The target is a DinB-like domain-containing protein from Chromatiaceae.

Target sequence: MTDARDDLDAASAGIPWHERRAADLGLRLYASFVSPAAILRAFRRDALQARTLAQGLSEEQGRARVRIVRFPGIEESSRDWSVYMTLDHLVMVNTAVMVLIHAICTDHNHGAEIGLEDVRPHDDAGPDRIVALEAAVERYTDVIQRLGTLRSRERHPHPWFGPLNARQWHAVAAIHNRTHRAQIEKILRRIQS

Starting minibinder: DDDEDDEVFFTTMELATLLFKYGIDPDEFMKKLKEAMKNKNQREVIEILKKKKEILKEKKKKR

The predicted pose of the binder on its target:
């Protein structure tokens, strides 16, 4: 029996199953008891905090790959991302969820899944990702505000949580921003210590 | 209120973790929680979530 194969299996699984199940329950509670407007405030606050943290860095610091200790909610494959790569990932995910929520609420749901490989950041992500994130946050905000209650009968599958409605996808986006804002804070502690 | 937004988020995630850990049926729990939260403001929602969290800890601290 060899231990060398365990790392490959763990890397392909995303996050541990118990974290996925706890997060599934968490997003259901959050979407059920917190209004779309309050979730939007959290979404914006965490993304804009991530932007602000990145603005304080030199380009060299923002591009530097920095390995962090894994914490609940992040994958092994993301533990060595730079700050700019993390922003790039946020731009990709927030844009994808925005488009998906709009499609669900306007009956244009295409059935495509958001896969983990589809949102992997570019290795050479640069400082332009700061302005890109600001723009993505404002576009997401405009769409949510135009849609209002986010009521939908349609659902779209999430790779970890199964079929989700628009309010639940909105909750996922807010939780995701917080997770990666926390990741950026851990990166900064290693750079500035 | 930004502090209340953070608090409702963290309390919600802590409760979800306990529900999973203790194997509690989420549908039945959610039904009771929705009734308790009817016509409550955000501060009151936070306090209800905290109380349910503590009650779960007491009930599952057995034997």
């Amino acid at each position: 029996m060899t231990d060398a194969r365990d790392d490959l299996d763990a890397a392909s699984a995303g996050i541990p199953w118990h974290e996925r199940r706890a997060a599934d329950l968490g997003l259901r509670l959050y979407a059920s008891f917190v209004s779309p407007a309050a979730i939007l405030r959290a979404f914006r606050r965490d993304a804009l905090q991530a932007r602000t943290l990145a603005q304080g860095l030199s380009e060299e610091q923002g591009r530097a790959r920095v390995r962090i200790v894994r914490f609940p909610g992040i994958e092994e494959s993301s533990r060595d991302w730079s700050v700019y790569m993390t922003l790039d990932h946020l731009v990709m995910v927030n844009t994808a969820v925005m488009v998906l929520i709009h499609a669900i609420c306007t009956d244009h749901n295409h059935g495509a899944e958001i896969g983990l490989e589809d949102v992997r950041p570019h290795d050479d992500a640069g400082p332009d990702r700061i302005v890109a994130l600001e723009a993505a946050v404002e576009r997401y905000t405009d769409v949510i505000q135009r849609l209002g209650t986010l009521r939908s009968r349609e659902r779209h599958p999430h790779p970890w949580f199964g079929p989700l409605n628009a309010r639940q996808w909105h909750a996922v986006a807010a939780i995701h921003n917080r997770t990666h804002r926390a990741q950026i804070e851990k990166i900064l502690r290693r750079i500035q210590s | 209120d930004d502090d209340e937004d953070d608090e409702v988020f963290f309390t919600t995630m802590e409760l979800a973790t306990l529900l999973f850990k203790y194997g509690i049926d989420p549908d039945e729990f959610m039904k009771k929680l929705k009734e308790a939260m009817k016509n409550k403001n955000q501060r009151e929602v936070i306090e209800i979530l905290k109380k349910k969290k503590e009650i779960l800890k007491e009930k599952k601290k057995k034997r």

All structures and binding effects here are computed rather than measured, so they may be mistaken.

Problem: In the binder's first helix, Asp2 rests against the target's Arg45 and makes a backbone hydrogen bond to it, while Leu19 touches the target's Leu25. What happens with Asp2 to Glu and Leu19 to Glu together?

Solution: The variant ranks far lower than the start, with no reliable bound structure. A charge beside the greasy Leu25 is a plausible cost, but the two mutations are not tested separately.

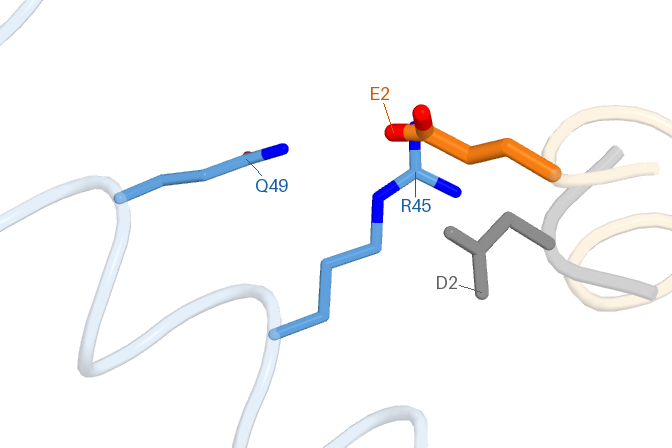
Asp2 to Glu, overlaid on the earlier pose, with the old side chain gray, the new one orange and target residues Arg45 and Gln49 blue. The close-ups each come from a single predicted structure, whose polar contacts are dashed; the text counts only contacts that most of the models share.

Problem: Binder Asp5, also in the first helix, forms a salt bridge with the target's Arg41. How does Asp5 to Tyr fare?

Solution: Predicted binding is sharply reduced, and the binder's placement becomes uncertain. Tyrosine has no negative charge, so losing the salt bridge probably contributes.

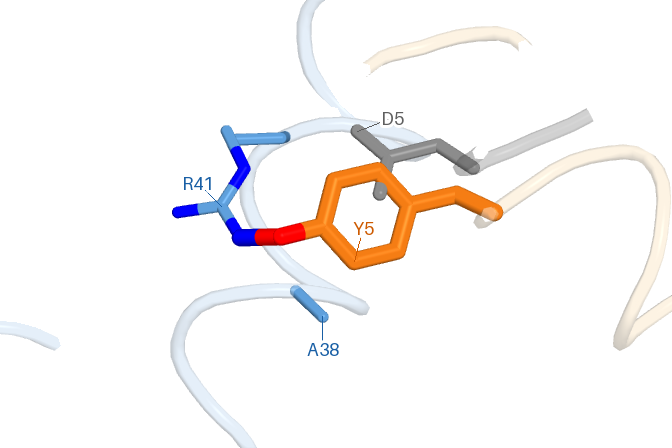
Asp5 to Tyr beside target Ala38 and Arg41.

Problem: Binder Asp2 contacts target Arg45, and Met37 in the binder's second helix leans on target Phe33. What do Asp2 to Tyr and Met37 to Tyr do?

Solution: This pair ranks lower, so the starting design stays. No dependable pose emerges. Either ring may be too bulky for its site, though the blame cannot be assigned.

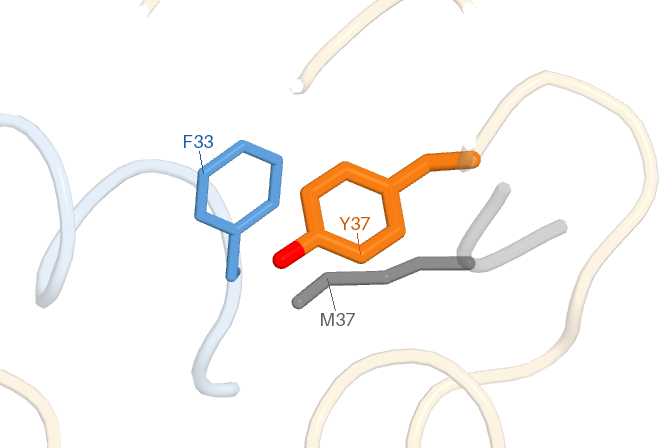
Met37 to Tyr beside target Phe33.

Problem: Ala16 in the binder's first helix touches target Leu25, while Leu49 in its third helix has no lasting target contact. What follows from Ala16 to Gly with Leu49 to Met?

Solution: Predicted binding is greatly improved, making this the best design so far. Gly16 only grazes the target's Ala22, Leu25, Gly26 and Leu29, and Met49 reaches its Phe33. Removing a methyl group may let the helices settle together, and flexible methionine suits an aromatic face. Either mutation, or both, could be responsible.

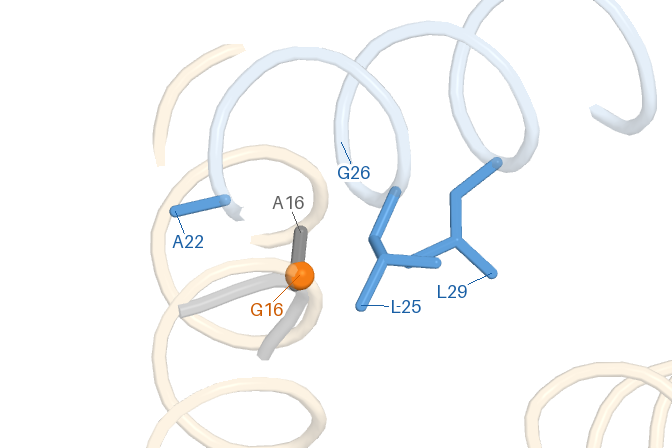
Ala16 to Gly facing target Ala22, Leu25, Gly26 and Leu29.

Problem: Phe20, in the binder's first helix, lies against the target's Trp17, His18, Arg21 and Ala22. What is the effect of Phe20 to Ile?

Solution: It ranks far lower. Ile20 touches target Arg21, Ala22 and Leu25, and binder Leu19 also picks up Leu25, but Ile20 misses Trp17 and His18. The shorter, branched side chain probably cannot replace a ring against those aromatic partners.

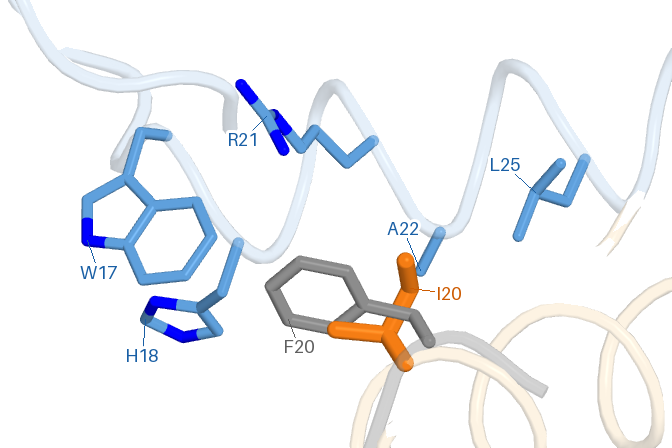
Phe20 to Ile among target Trp17, His18, Arg21, Ala22 and Leu25.

Problem: From the binder's third helix, Gln42 brushes the target's Val34, Ala38 and Arg41. Where does Gln42 to Tyr rank?

Solution: It ranks higher, and the mutation is carried forward. Tyr42 settles against Ala38, suggesting that a broad ring covers this small nonpolar side chain better than glutamine does.

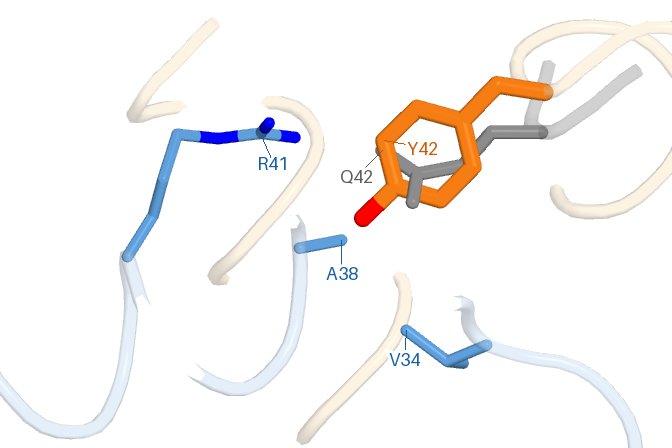
Gln42 to Tyr near target Val34, Ala38 and Arg41.

Problem: Binder Tyr42 now rests on target Ala38. What about Tyr42 to Glu?

Solution: Predicted binding is much reduced, so tyrosine stays. Glu42 makes a hydrogen bond to the target's Ser35, which apparently does not repay the loss of nonpolar contact.

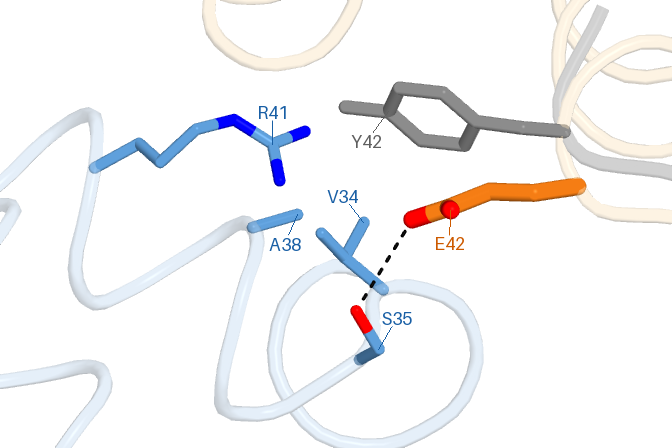
Tyr42 to Glu near target Val34, Ser35, Ala38 and Arg41.

Problem: Met13, in the binder's first helix, spans the target's Gly26, Tyr30 and Ile175. How does Met13 to Leu compare?

Solution: The variant ranks far lower. Of those three partners, Leu13 keeps only Gly26. Leucine is also hydrophobic, but it seems to lack the reach of methionine's unbranched chain.

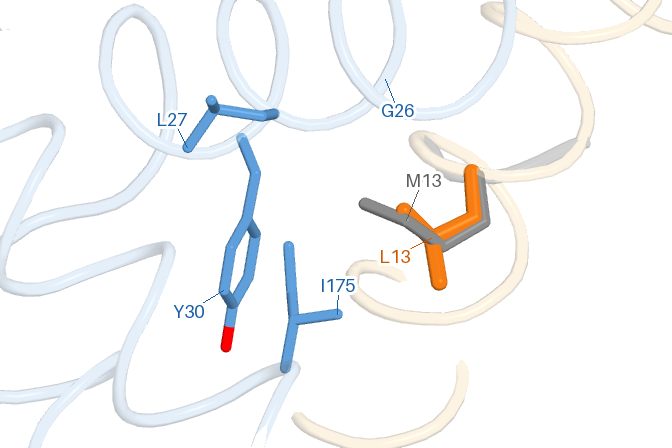
Met13 to Leu with target Gly26, Leu27, Tyr30 and Ile175.

Problem: Binder Asp5 pairs with target Arg41, and binder Gly16 skims the target helix from Ala22 to Leu29. What comes of Asp5 to Glu plus Gly16 to Met?

Solution: Predicted binding is strongly reduced, with no trustworthy pose. Methionine probably crowds the closely facing target helix. Glutamate keeps the charge, but its extra length could also disturb the salt bridge.

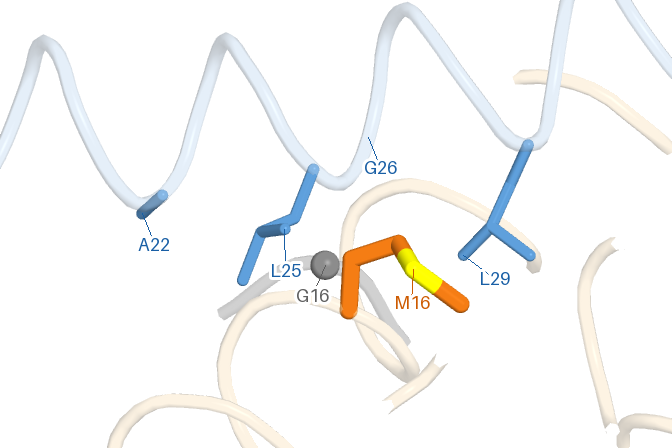
Gly16 to Met, overlaid on the earlier pose, with target Ala22, Leu25, Gly26 and Leu29.

Problem: In the binder's second helix, Pro26 touches target Leu25 and Met37 touches target Phe33. How do Pro26 to Leu and Met37 to Val fare together?

Solution: The pair ranks higher and gives the best design so far. Leu26 contacts the target's Leu25, Arg28 and Leu29, while Val37 keeps Phe33. Binder Tyr42 and Met49 lose their close contacts with Ala38 and Phe33, respectively. Leucine's wider coverage may outweigh those losses, although its effect is not isolated from valine's.

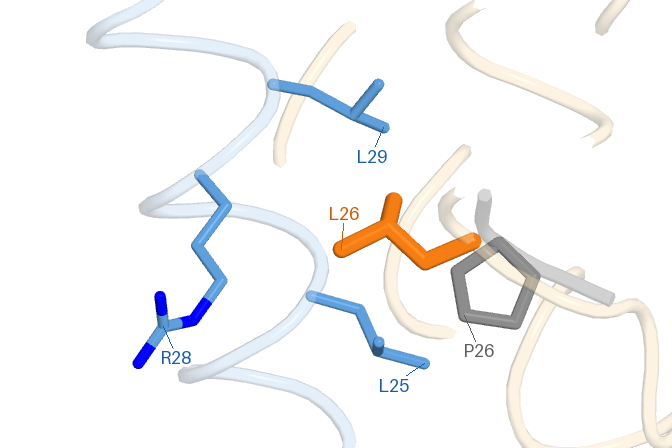
Pro26 to Leu beside target Leu25, Arg28 and Leu29.

Problem: Phe9, in the binder's first helix, nestles among the target's Tyr30, Ile175 and Arg178. What does Phe9 to Tyr do?

Solution: It ranks far lower, and its position on the target is unresolved. The only addition is a hydroxyl group, which may be costly to bury in this largely nonpolar spot.

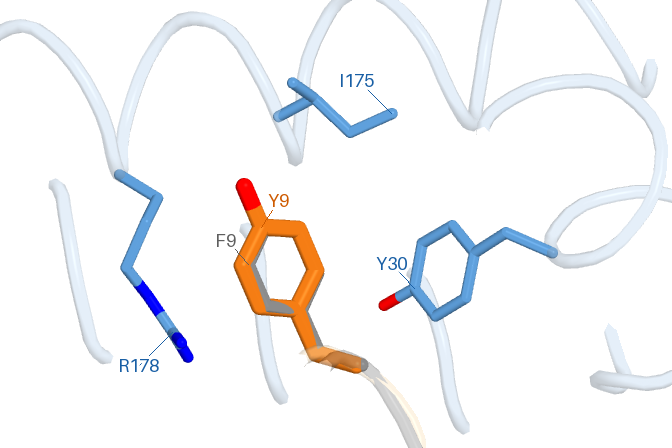
Phe9 to Tyr among target Tyr30, Ile175 and Arg178.

Problem: Asp27, in the binder's second helix, makes no consistent contact with the target. What happens with Asp27 to Glu?

Solution: Predicted binding is greatly reduced, and no convincing pose is found. The contacts do not explain this result.

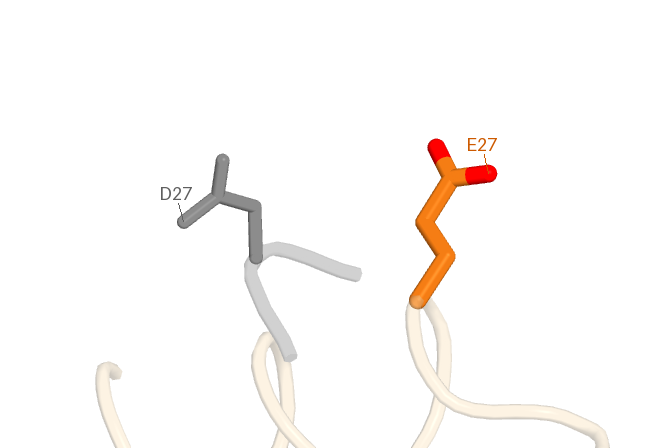
Asp27 to Glu, overlaid on the earlier pose, with no target residue near enough to draw.

Problem: Binder Phe9 meets target Tyr30, Ile175 and Arg178, while Met30 in the binder's second helix covers target Leu29 and Phe33. Where does Phe9 to Tyr rank when combined with Met30 to Lys?

Solution: It ranks far lower than the best design so far. Tyr9 keeps the same partners this time, so the ring can fit, but Lys30 has no lasting target contact and binder Met13 loses Tyr30. Charged lysine likely suits the greasy patch poorly. However, Phe9 to Tyr alone also ranks far lower, so lysine's share is unknown.

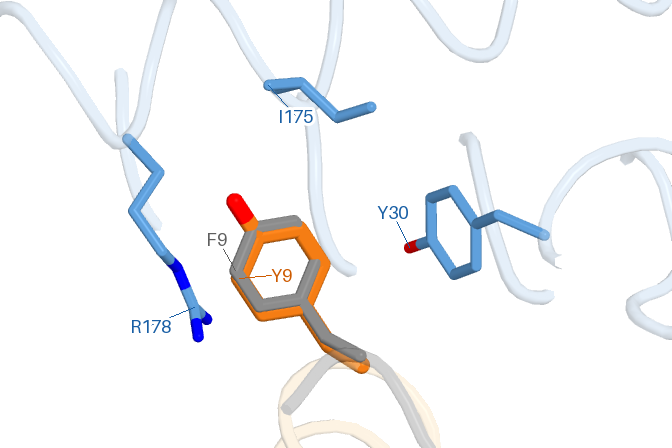
Phe9 to Tyr in the double mutant, with target Tyr30, Ile175 and Arg178.

Problem: Lys34, in the binder's second helix, lies along the target's Phe33. What is the effect of Lys34 to Arg?

Solution: Although the charge is unchanged, predicted binding is sharply reduced and the pose is uncertain. Lysine's hydrocarbon stem may fit the ring in a way that arginine, with its broad tip, cannot match.

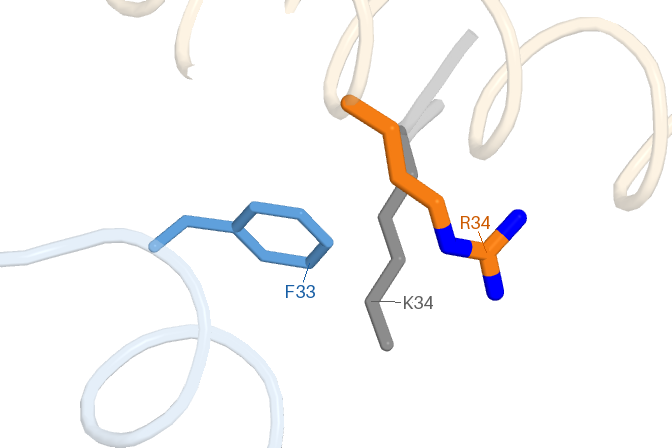
Lys34 to Arg beside target Phe33.

Problem: Thr17, in the binder's first helix, makes only glancing contact with target Ala22. How does Thr17 to Ala compare?

Solution: The variant ranks lower. Ala17 still grazes Ala22, binder Asp5 gains a salt bridge to target Arg45, and binder Met13 loses target Tyr30. A small shift of the helix may trade useful packing for a less valuable charge pair.

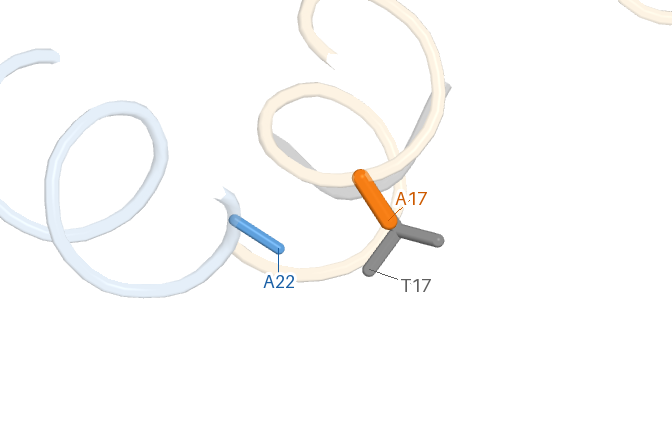
Thr17 to Ala near target Ala22.

Problem: Binder Lys34 rests on the target's Phe33, which binder Met49 now only brushes. What do Lys34 to Met and Met49 to Ile do together?

Solution: Predicted binding is much reduced, with no reliable structure to inspect. Both new residues are nonpolar, so greasiness alone seems insufficient around Phe33. Which mutation matters more is unclear.

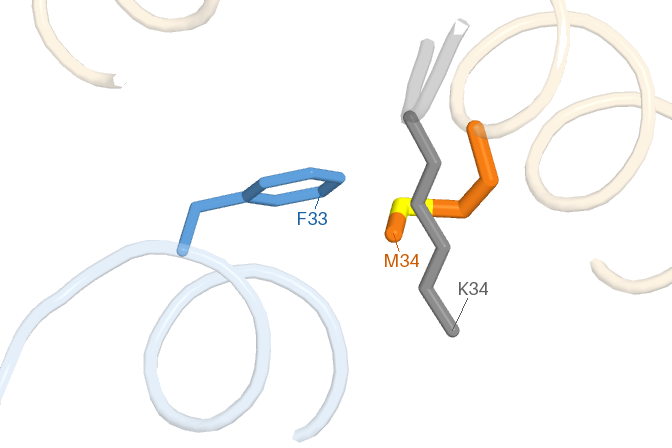
Lys34 to Met beside target Phe33.

The best design overall carries Ala16 to Gly, Pro26 to Leu, Met37 to Val, Gln42 to Tyr and Leu49 to Met. It ranks far higher than the start, and its interface is predicted with confidence.

Final sequence: DDDEDDEVFFTTMELGTLLFKYGIDLDEFMKKLKEAVKNKNYREVIEIMKKKKEILKEKKKKR

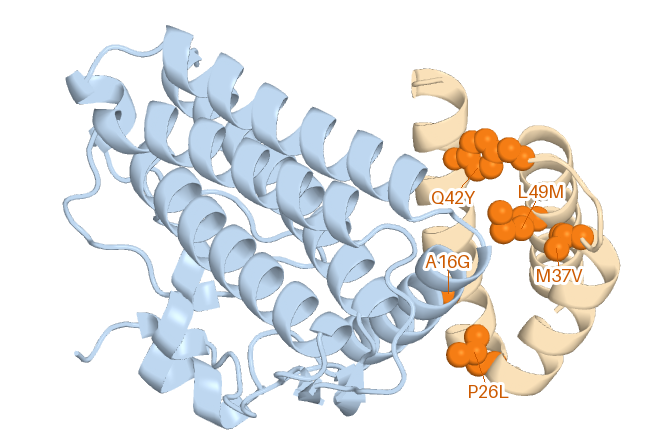
The final complex, with the target pale blue, the binder pale orange and side chains that differ from the start as orange spheres.

The predictions favor a closely fitted nonpolar face with acidic residues at one end. On the binder's first helix, that means Phe9 and a long, flexible Met13 against the target's Tyr30 and Ile175, and an aromatic Phe20 against its Trp17 and His18. Binder Asp5 and Asp6 supply salt bridges to target Arg41, Arg45 and Arg178.

On the second helix, Leu26, Phe29 and Met30 cover target Leu29, while Met30, Leu33, Lys34 and Val37 surround target Phe33. A tiny residue at binder position 16 and a larger nonpolar one at 26 appear helpful, though each arrives with a second mutation. At position 42, tyrosine is favored over glutamine or glutamate, even though its contact does not persist.

The predictions argue against shortening the side chains at binder positions 13 and 20, adding a hydroxyl at 9, or exchanging the acid at 5 for a ring. More tentatively, they disfavor bulk at 16 and charges at 19 or 30. Even conservative swaps deserve caution, since Asp27 to Glu and Lys34 to Arg each greatly reduce predicted binding.